Biochemist: Which surface does this 88-residue minibinder cover on its target, a DUF2141 domain-containing protein from Flavobacteriaceae?

Target: MKTLSIIAATLLMSFITNAQNKGDLIISFEDLENSKGEIYIALYEKDNFLRQPTKTNILEVKADNNQVTLNDVTYGEYAISVFQDLNGNKQFDMKDNQMPAEPWAMSGNVNPMQMPTWNDAKFTFDTASKTIPLKL

Starting binder: SAKPGRKLSRREKLLPVLEFLLMQFEDIGKLSKKEVKEKFEEIKKMSEKEIEKLVKEMMKELMKEYKKRGDYYPRVPMPPVMSFLAAD

In silico complex, binder last:
Amino acid sequence: MKTLSIIAATLLMSFITNAQNKGDLIISFEDLENSKGEIYIALYEKDNFLRQPTKTNILEVKADNNQVTLNDVTYGEYAISVFQDLNGNKQFDMKDNQMPAEPWAMSGNVNPMQMPTWNDAKFTFDTASKTIPLKL
Amino acid sequence: SAKPGRKLSRREKLLPVLEFLLMQFEDIGKLSKKEVKEKFEEIKKMSEKEIEKLVKEMMKELMKEYKKRGDYYPRVPMPPVMSFLAAD
Repeated sequence: MKTLSIIAATLLMSFITNAQNKGDLIISFEDLENSKGEIYIALYEKDNFLRQPTKTNILEVKADNNQVTLNDVTYGEYAISVFQDLNGNKQFDMKDNQMPAEPWAMSGNVNPMQMPTWNDAKFTFDTASKTIPLKL
Repeated sequence: SAKPGRKLSRREKLLPVLEFLLMQFEDIGKLSKKEVKEKFEEIKKMSEKEIEKLVKEMMKELMKEYKKRGDYYPRVPMPPVMSFLAAD
């Protein structure tokens, strides 16, 4: 009994200490070849959706770099928003000139012709590593 | 994945944009949470044209606040809200 209890407690401790509630969230950008500028990335939870994000990152676009890894992301529900700043300007143009819209994307399945909603943008992150492909 | 089930009116497209802007103003400290709620109640009585004018004015003011603060705040990826306004 004591020997089995020690072995069982040791295995439980190892399982508990190796159980993960965090992982690496990888964001990959499809068809980003020959693109320029920087990609601004925001990771949201429900309560801060499209407000102050939980994490941010910037990807400098290069021929051999089409993804970014967010480390130590706690498992949960998230949404990702990205846009590509092709000329180093602002995140959007407030003037009434006819500038082309900068490439942007959202996780999930959002209608691009309306303001995104959390329910359409969210995904579940519950693995040690998960890749979310986005297309700009 | 939600499909577009019905055609949204221009007012229905503008209201989420205005909500987004009010929340940005709350985040930068120009509006309190109470003031944001009061603005939402006022908006319920506004016409589509009044809402569109308010959205444009708030966007201009938001950009002035970002320039005044002297950094890329926020460098948060945002939907291209002006594209939604031009979709009519």

Structural biologist: Binder helix 4 lies across the target's strands, around Y40, F83 and W104, while helix 1 meets target loops at L50, R51 and M115. All structures and outcomes here are computed predictions, with no assay behind them.

Biochemist: Is the double swap L8->E + F20->W likely to strengthen binding?

Structural biologist: Binder L8, in a loop, touches target Q114, and F20, in helix 1, touches target L50 and M115. The pair is predicted to be neutral. E8 hydrogen-bonds to Q114 and W20 to the L50 backbone, but the pose shifts, and lost helix 4 packing may offset those bonds.

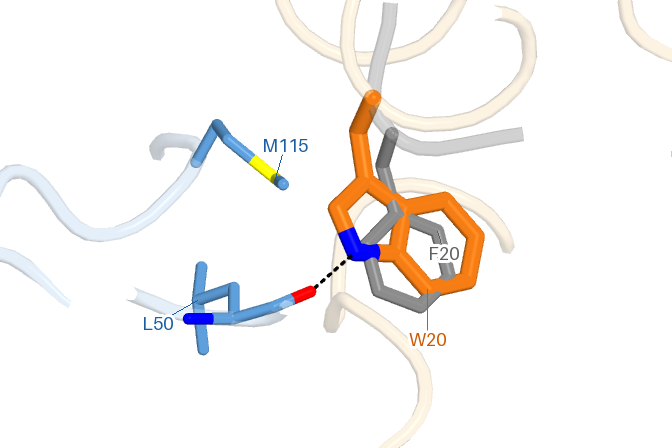
F20->W beside target L50 and M115, with the old side chain gray, the new one orange and target residues blue. Throughout, dashed lines are the polar contacts of just the one model drawn; the text counts only contacts that most of the models share.

Biochemist: Suppose P80->W were present, where helix 4 meets target W104. Would this be a poorer binder?

Structural biologist: No, it is modelled as about as good. Tryptophan keeps W104 and reaches target M106, P116 and nearby loop residues, but the binder moves and gives up other contacts.

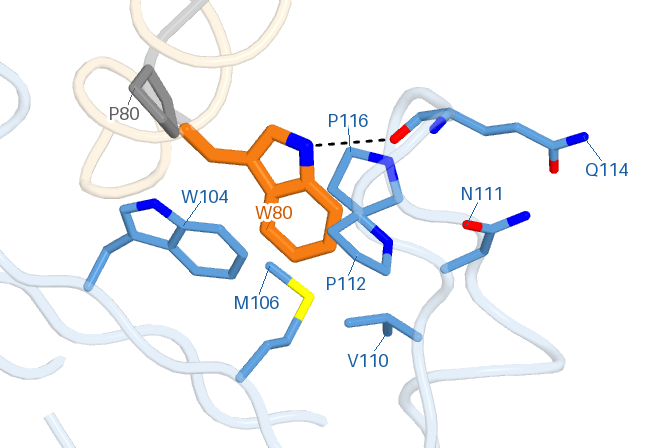
P80->W with target W104, M106, Q114 and P116.

Biochemist: What happens to affinity with K67->Y?

Structural biologist: Binder K67, in helix 3, has no steady partner, and predicted affinity holds level. Tyrosine rests against target Q91, apparently adding little.

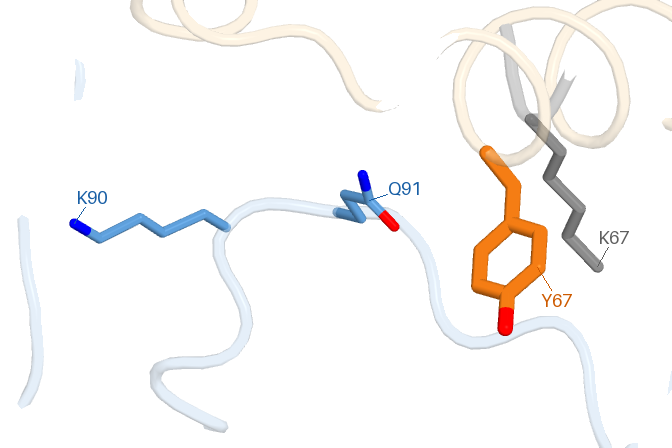
K67->Y near target K90 and Q91.

Biochemist: Is the S83->T variant worse than the working design, still our starting sequence?

Structural biologist: That helix 4 serine only grazes target A101, and the two designs are predicted to be comparable. Threonine finds no lasting contact, so little seems at stake in this pose.

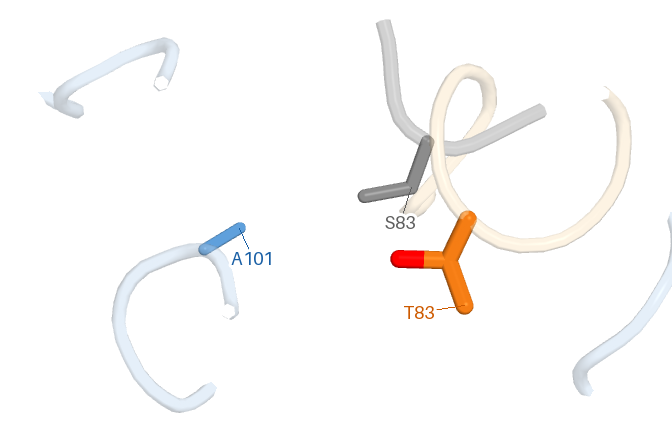
S83->T near target A101.

Biochemist: Is S1->L likely to tighten binding?

Structural biologist: The binder's first residue has no stable hold on the target, and the expected effect is neutral. Leucine has none either, presumably lying too far away.

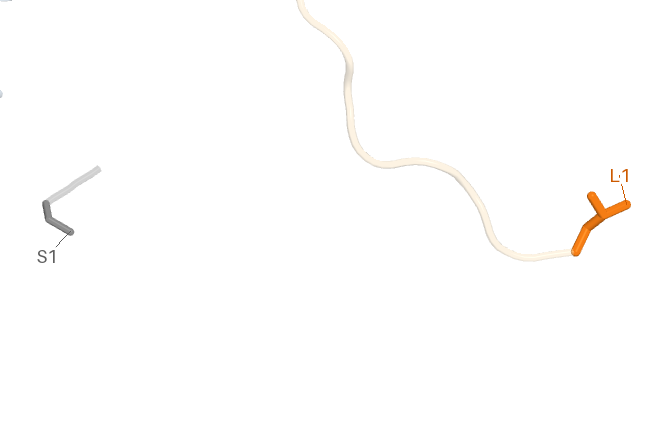
S1->L, with the old binder overlaid on the new pose and no target residue close enough to draw.

Biochemist: Suppose helix 4 carried F84->L. Would binding suffer?

Structural biologist: The ring lies along the target loop from M113 to P116, yet predicted binding is about the same without it. Leucine merely brushes M113 in a shifted pose, and the contacts don't explain the tolerance.

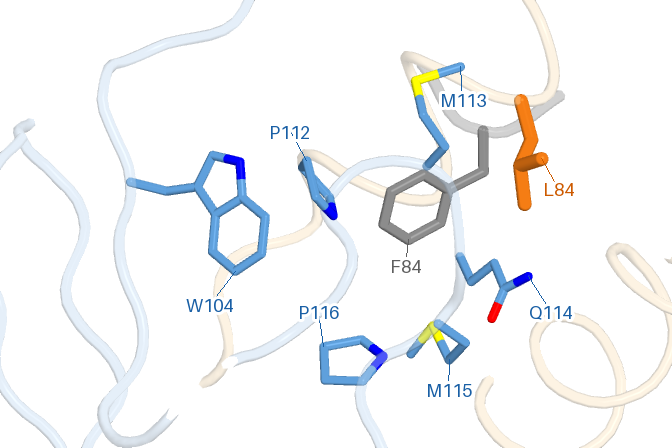
F84->L beside target W104 and the loop from P112 to P116.

Biochemist: What does R75->L do to affinity?

Structural biologist: This helix 4 arginine just skims target Y40. Predicted affinity rises sharply, and the variant becomes the working design. Leucine itself only grazes target F83, but the binder resettles, bringing its Y72 onto target Y40 and its Y73 onto target T56. Removing a long, charged side chain may let the helix sit better on these aromatic strands.

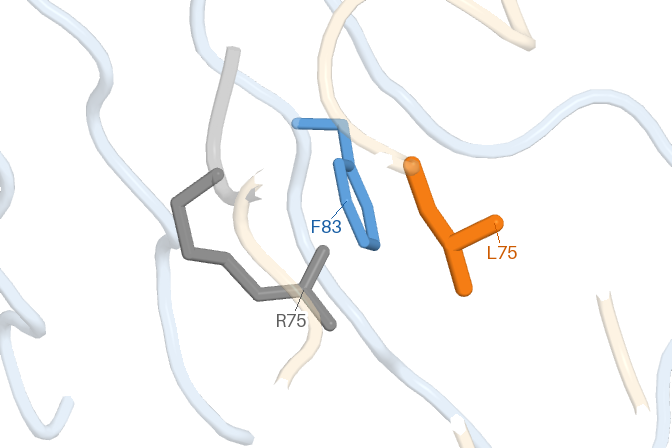
R75->L near target F83, with the old binder overlaid on the new pose.

Biochemist: Is a P79->A variant worse than that new working design?

Structural biologist: Binder P79, in helix 4, now sits against target F83 and W104. The variant is predicted to bind better, and it is carried forward. Alanine keeps both partners as the pose adjusts, and binder V81 gains target P116. A smaller residue without proline's backbone constraint may ease the fit.

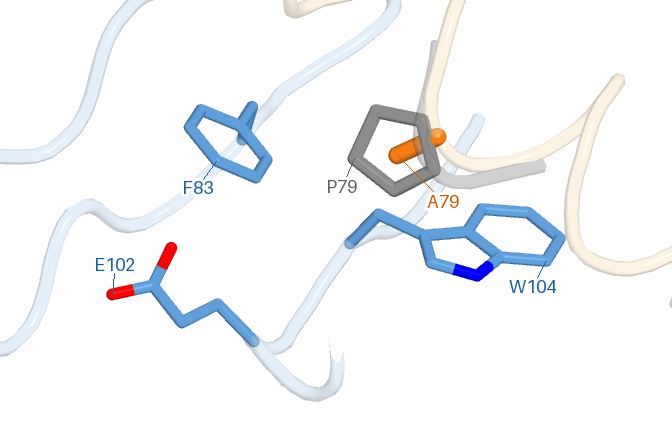
P79->A with target F83, E102 and W104.

Biochemist: Is P77->F, where helix 4 now touches target L50, likely to strengthen binding?

Structural biologist: No, it is predicted to weaken it. The ring adds target Y44, F49 and M106, but binder D27, Y72 and V76 lose contacts. Accommodating its bulk may cost more than it returns.

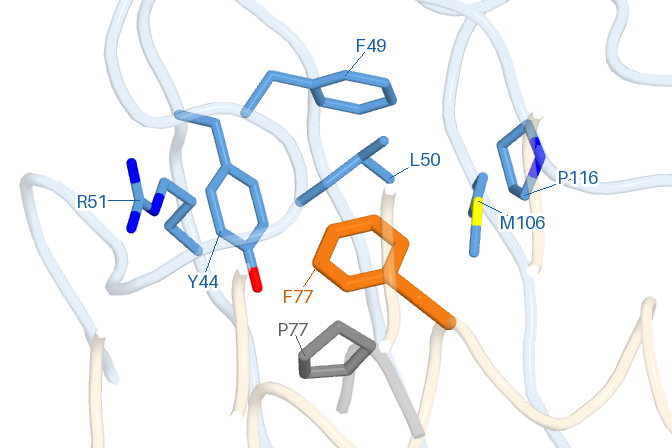
P77->F among target Y44, F49, L50 and M106.

Biochemist: Suppose S83->K were present. Would the binder be poorer?

Structural biologist: The serine now nestles against target W104, and yes, the prediction is far poorer. Lysine lies against target M99 and M113 instead, and the pose shifts, pulling binder Y72 off target Y40 and F92. A long, charged chain probably suits this hydrophobic spot badly.

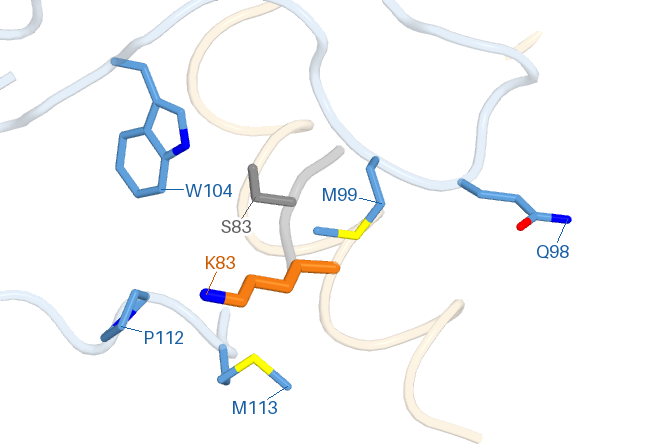
S83->K with target M99, W104 and M113.

Biochemist: How does affinity respond to K67->V?

Structural biologist: That lysine still lacks a steady partner, and computed affinity hardly moves. Valine only just reaches target Q91. As with tyrosine, the position looks peripheral.

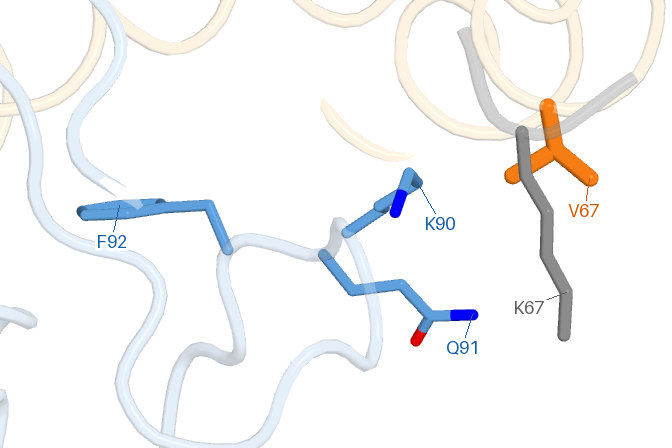
K67->V near target K90, Q91 and F92.

Biochemist: Is the A87->G variant worse than the working design?

Structural biologist: The alanine, in the binder's closing loop, leans on target M113. Yes, predicted binding is worse. Glycine almost loses that contact, and may also loosen the end of the chain.

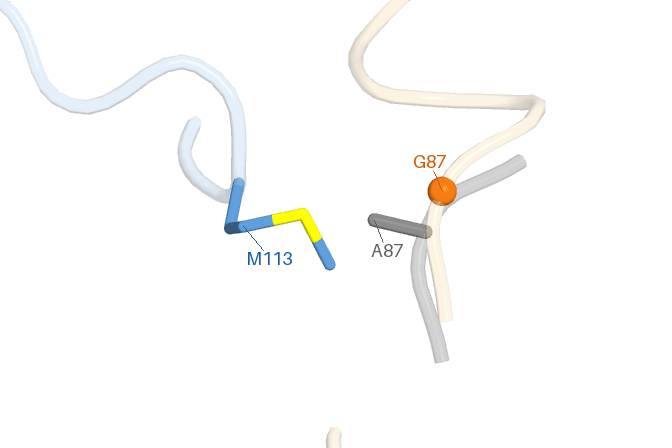
A87->G beside target M113.

Biochemist: Is M23->Y + F84->V likely to improve binding?

Structural biologist: Binder M23, in helix 1, touches target R51, and F84 now touches target Q114 and M115. The pair is expected to weaken binding. Both new residues keep those partners, but binder P80 loses target M106 and binder V81 loses target P116. Helix 4 may sit less snugly, though neither swap can be blamed alone.

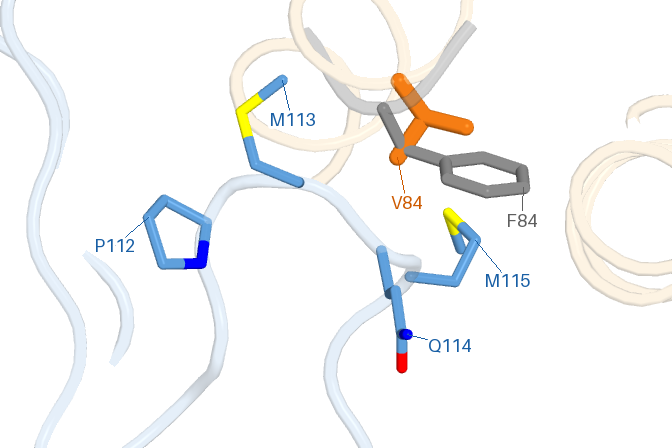
F84->V beside the target loop from P112 to M115.

Biochemist: Suppose that same phenylalanine changed by F84->W. Would we have a poorer binder?

Structural biologist: No, by prediction about as good, so the working design stays. Tryptophan keeps target Q114 and M115 and hydrogen-bonds to the target's M113 backbone, but packing lost elsewhere may cancel the gain.

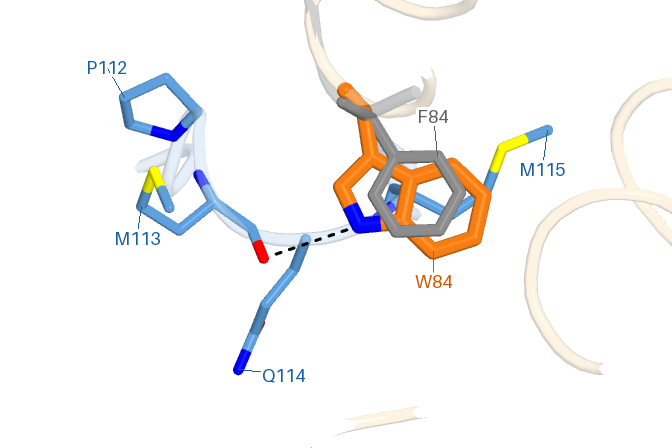
F84->W with target M113, Q114 and M115.

Biochemist: What happens to affinity with Y73->F + P77->Q in helix 4?

Structural biologist: Binder Y73 lies on target Y40, T56, N57 and I58, hydrogen-bonding to the N57 backbone, while P77 touches target L50. Predicted affinity rises, and both swaps join the working design. F73 keeps the packing without the bond. Q77 keeps L50 and hydrogen-bonds to target Y44 and the R51 backbone, and the binder's V76 backbone gains a bond to target S81. Glutamine may satisfy polar groups that phenylalanine at 77 cannot, but neither swap is isolated.

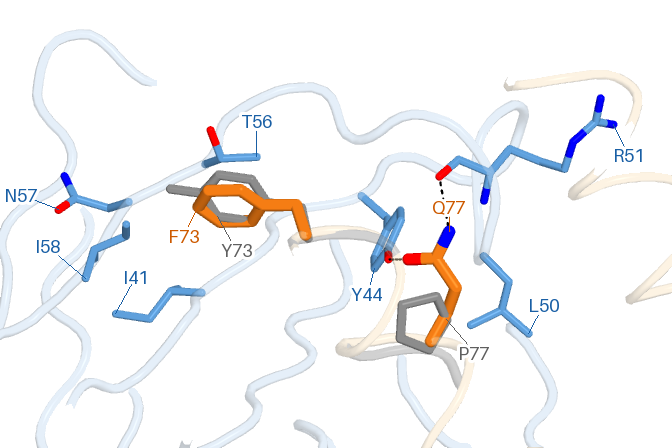
Y73->F + P77->Q with target Y44, L50, R51, T56, N57 and I58.

Biochemist: Is the V76->L + F84->L variant worse than this working design?

Structural biologist: Binder V76, in helix 4, sits among target Y40, A42, S81 and F83, and binder F84 covers target M113 to M115. Yes, predicted binding is far worse. L76 keeps the backbone bond but rearranges its packing, and L84 loses M115. Leucine may crowd the strands at 76, although the earlier tolerance of F84->L comes from another pose and cannot clear that swap here.

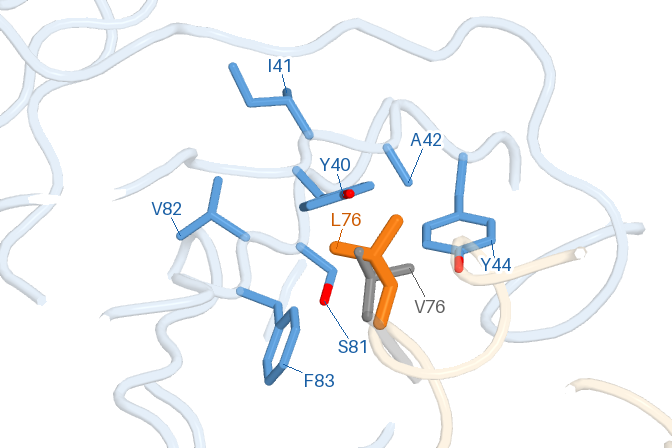
V76->L among target Y40, A42, S81 and F83.

Biochemist: Which design is best overall?

Structural biologist: The one carrying Y73->F + R75->L + P77->Q + P79->A. It is predicted to bind far better than the start, with a confidently modelled interface.

Final binder: SAKPGRKLSRREKLLPVLEFLLMQFEDIGKLSKKEVKEKFEEIKKMSEKEIEKLVKEMMKELMKEYKKRGDYFPLVQMAPVMSFLAAD

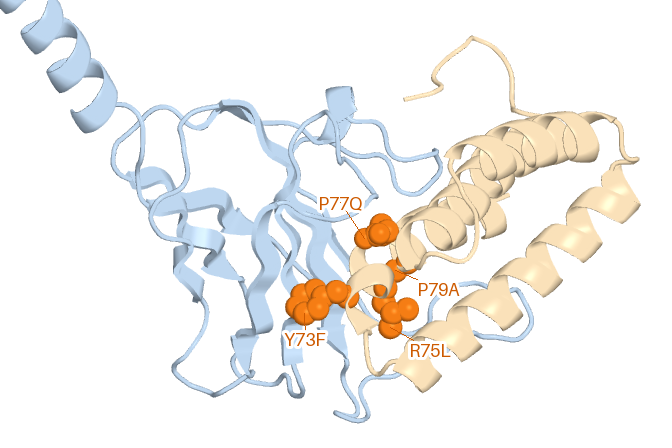
The final complex, with the target pale blue, the binder pale orange and side chains that differ from the start as orange spheres.

Biochemist: So what does this target want from a binder?

Structural biologist: The predictions favor a largely hydrophobic helix 4 fitted closely to target Y40, F83, F92 and W104. On the binder, that means an aromatic ring at 73, leucine rather than arginine at 75, valine at 76, hydrogen-bonding glutamine at 77, and small residues at 79 and 83. An aromatic at 84 and alanine at 87 cover the target's M113 loop, while binder E26 and D27 form salt bridges with target R51.

They disfavor lysine at 83, phenylalanine at 77, glycine at 87, and the pairs M23->Y + F84->V and V76->L + F84->L. Larger side chains often add contacts without improving predicted binding, so how the whole helix sits seems to matter more.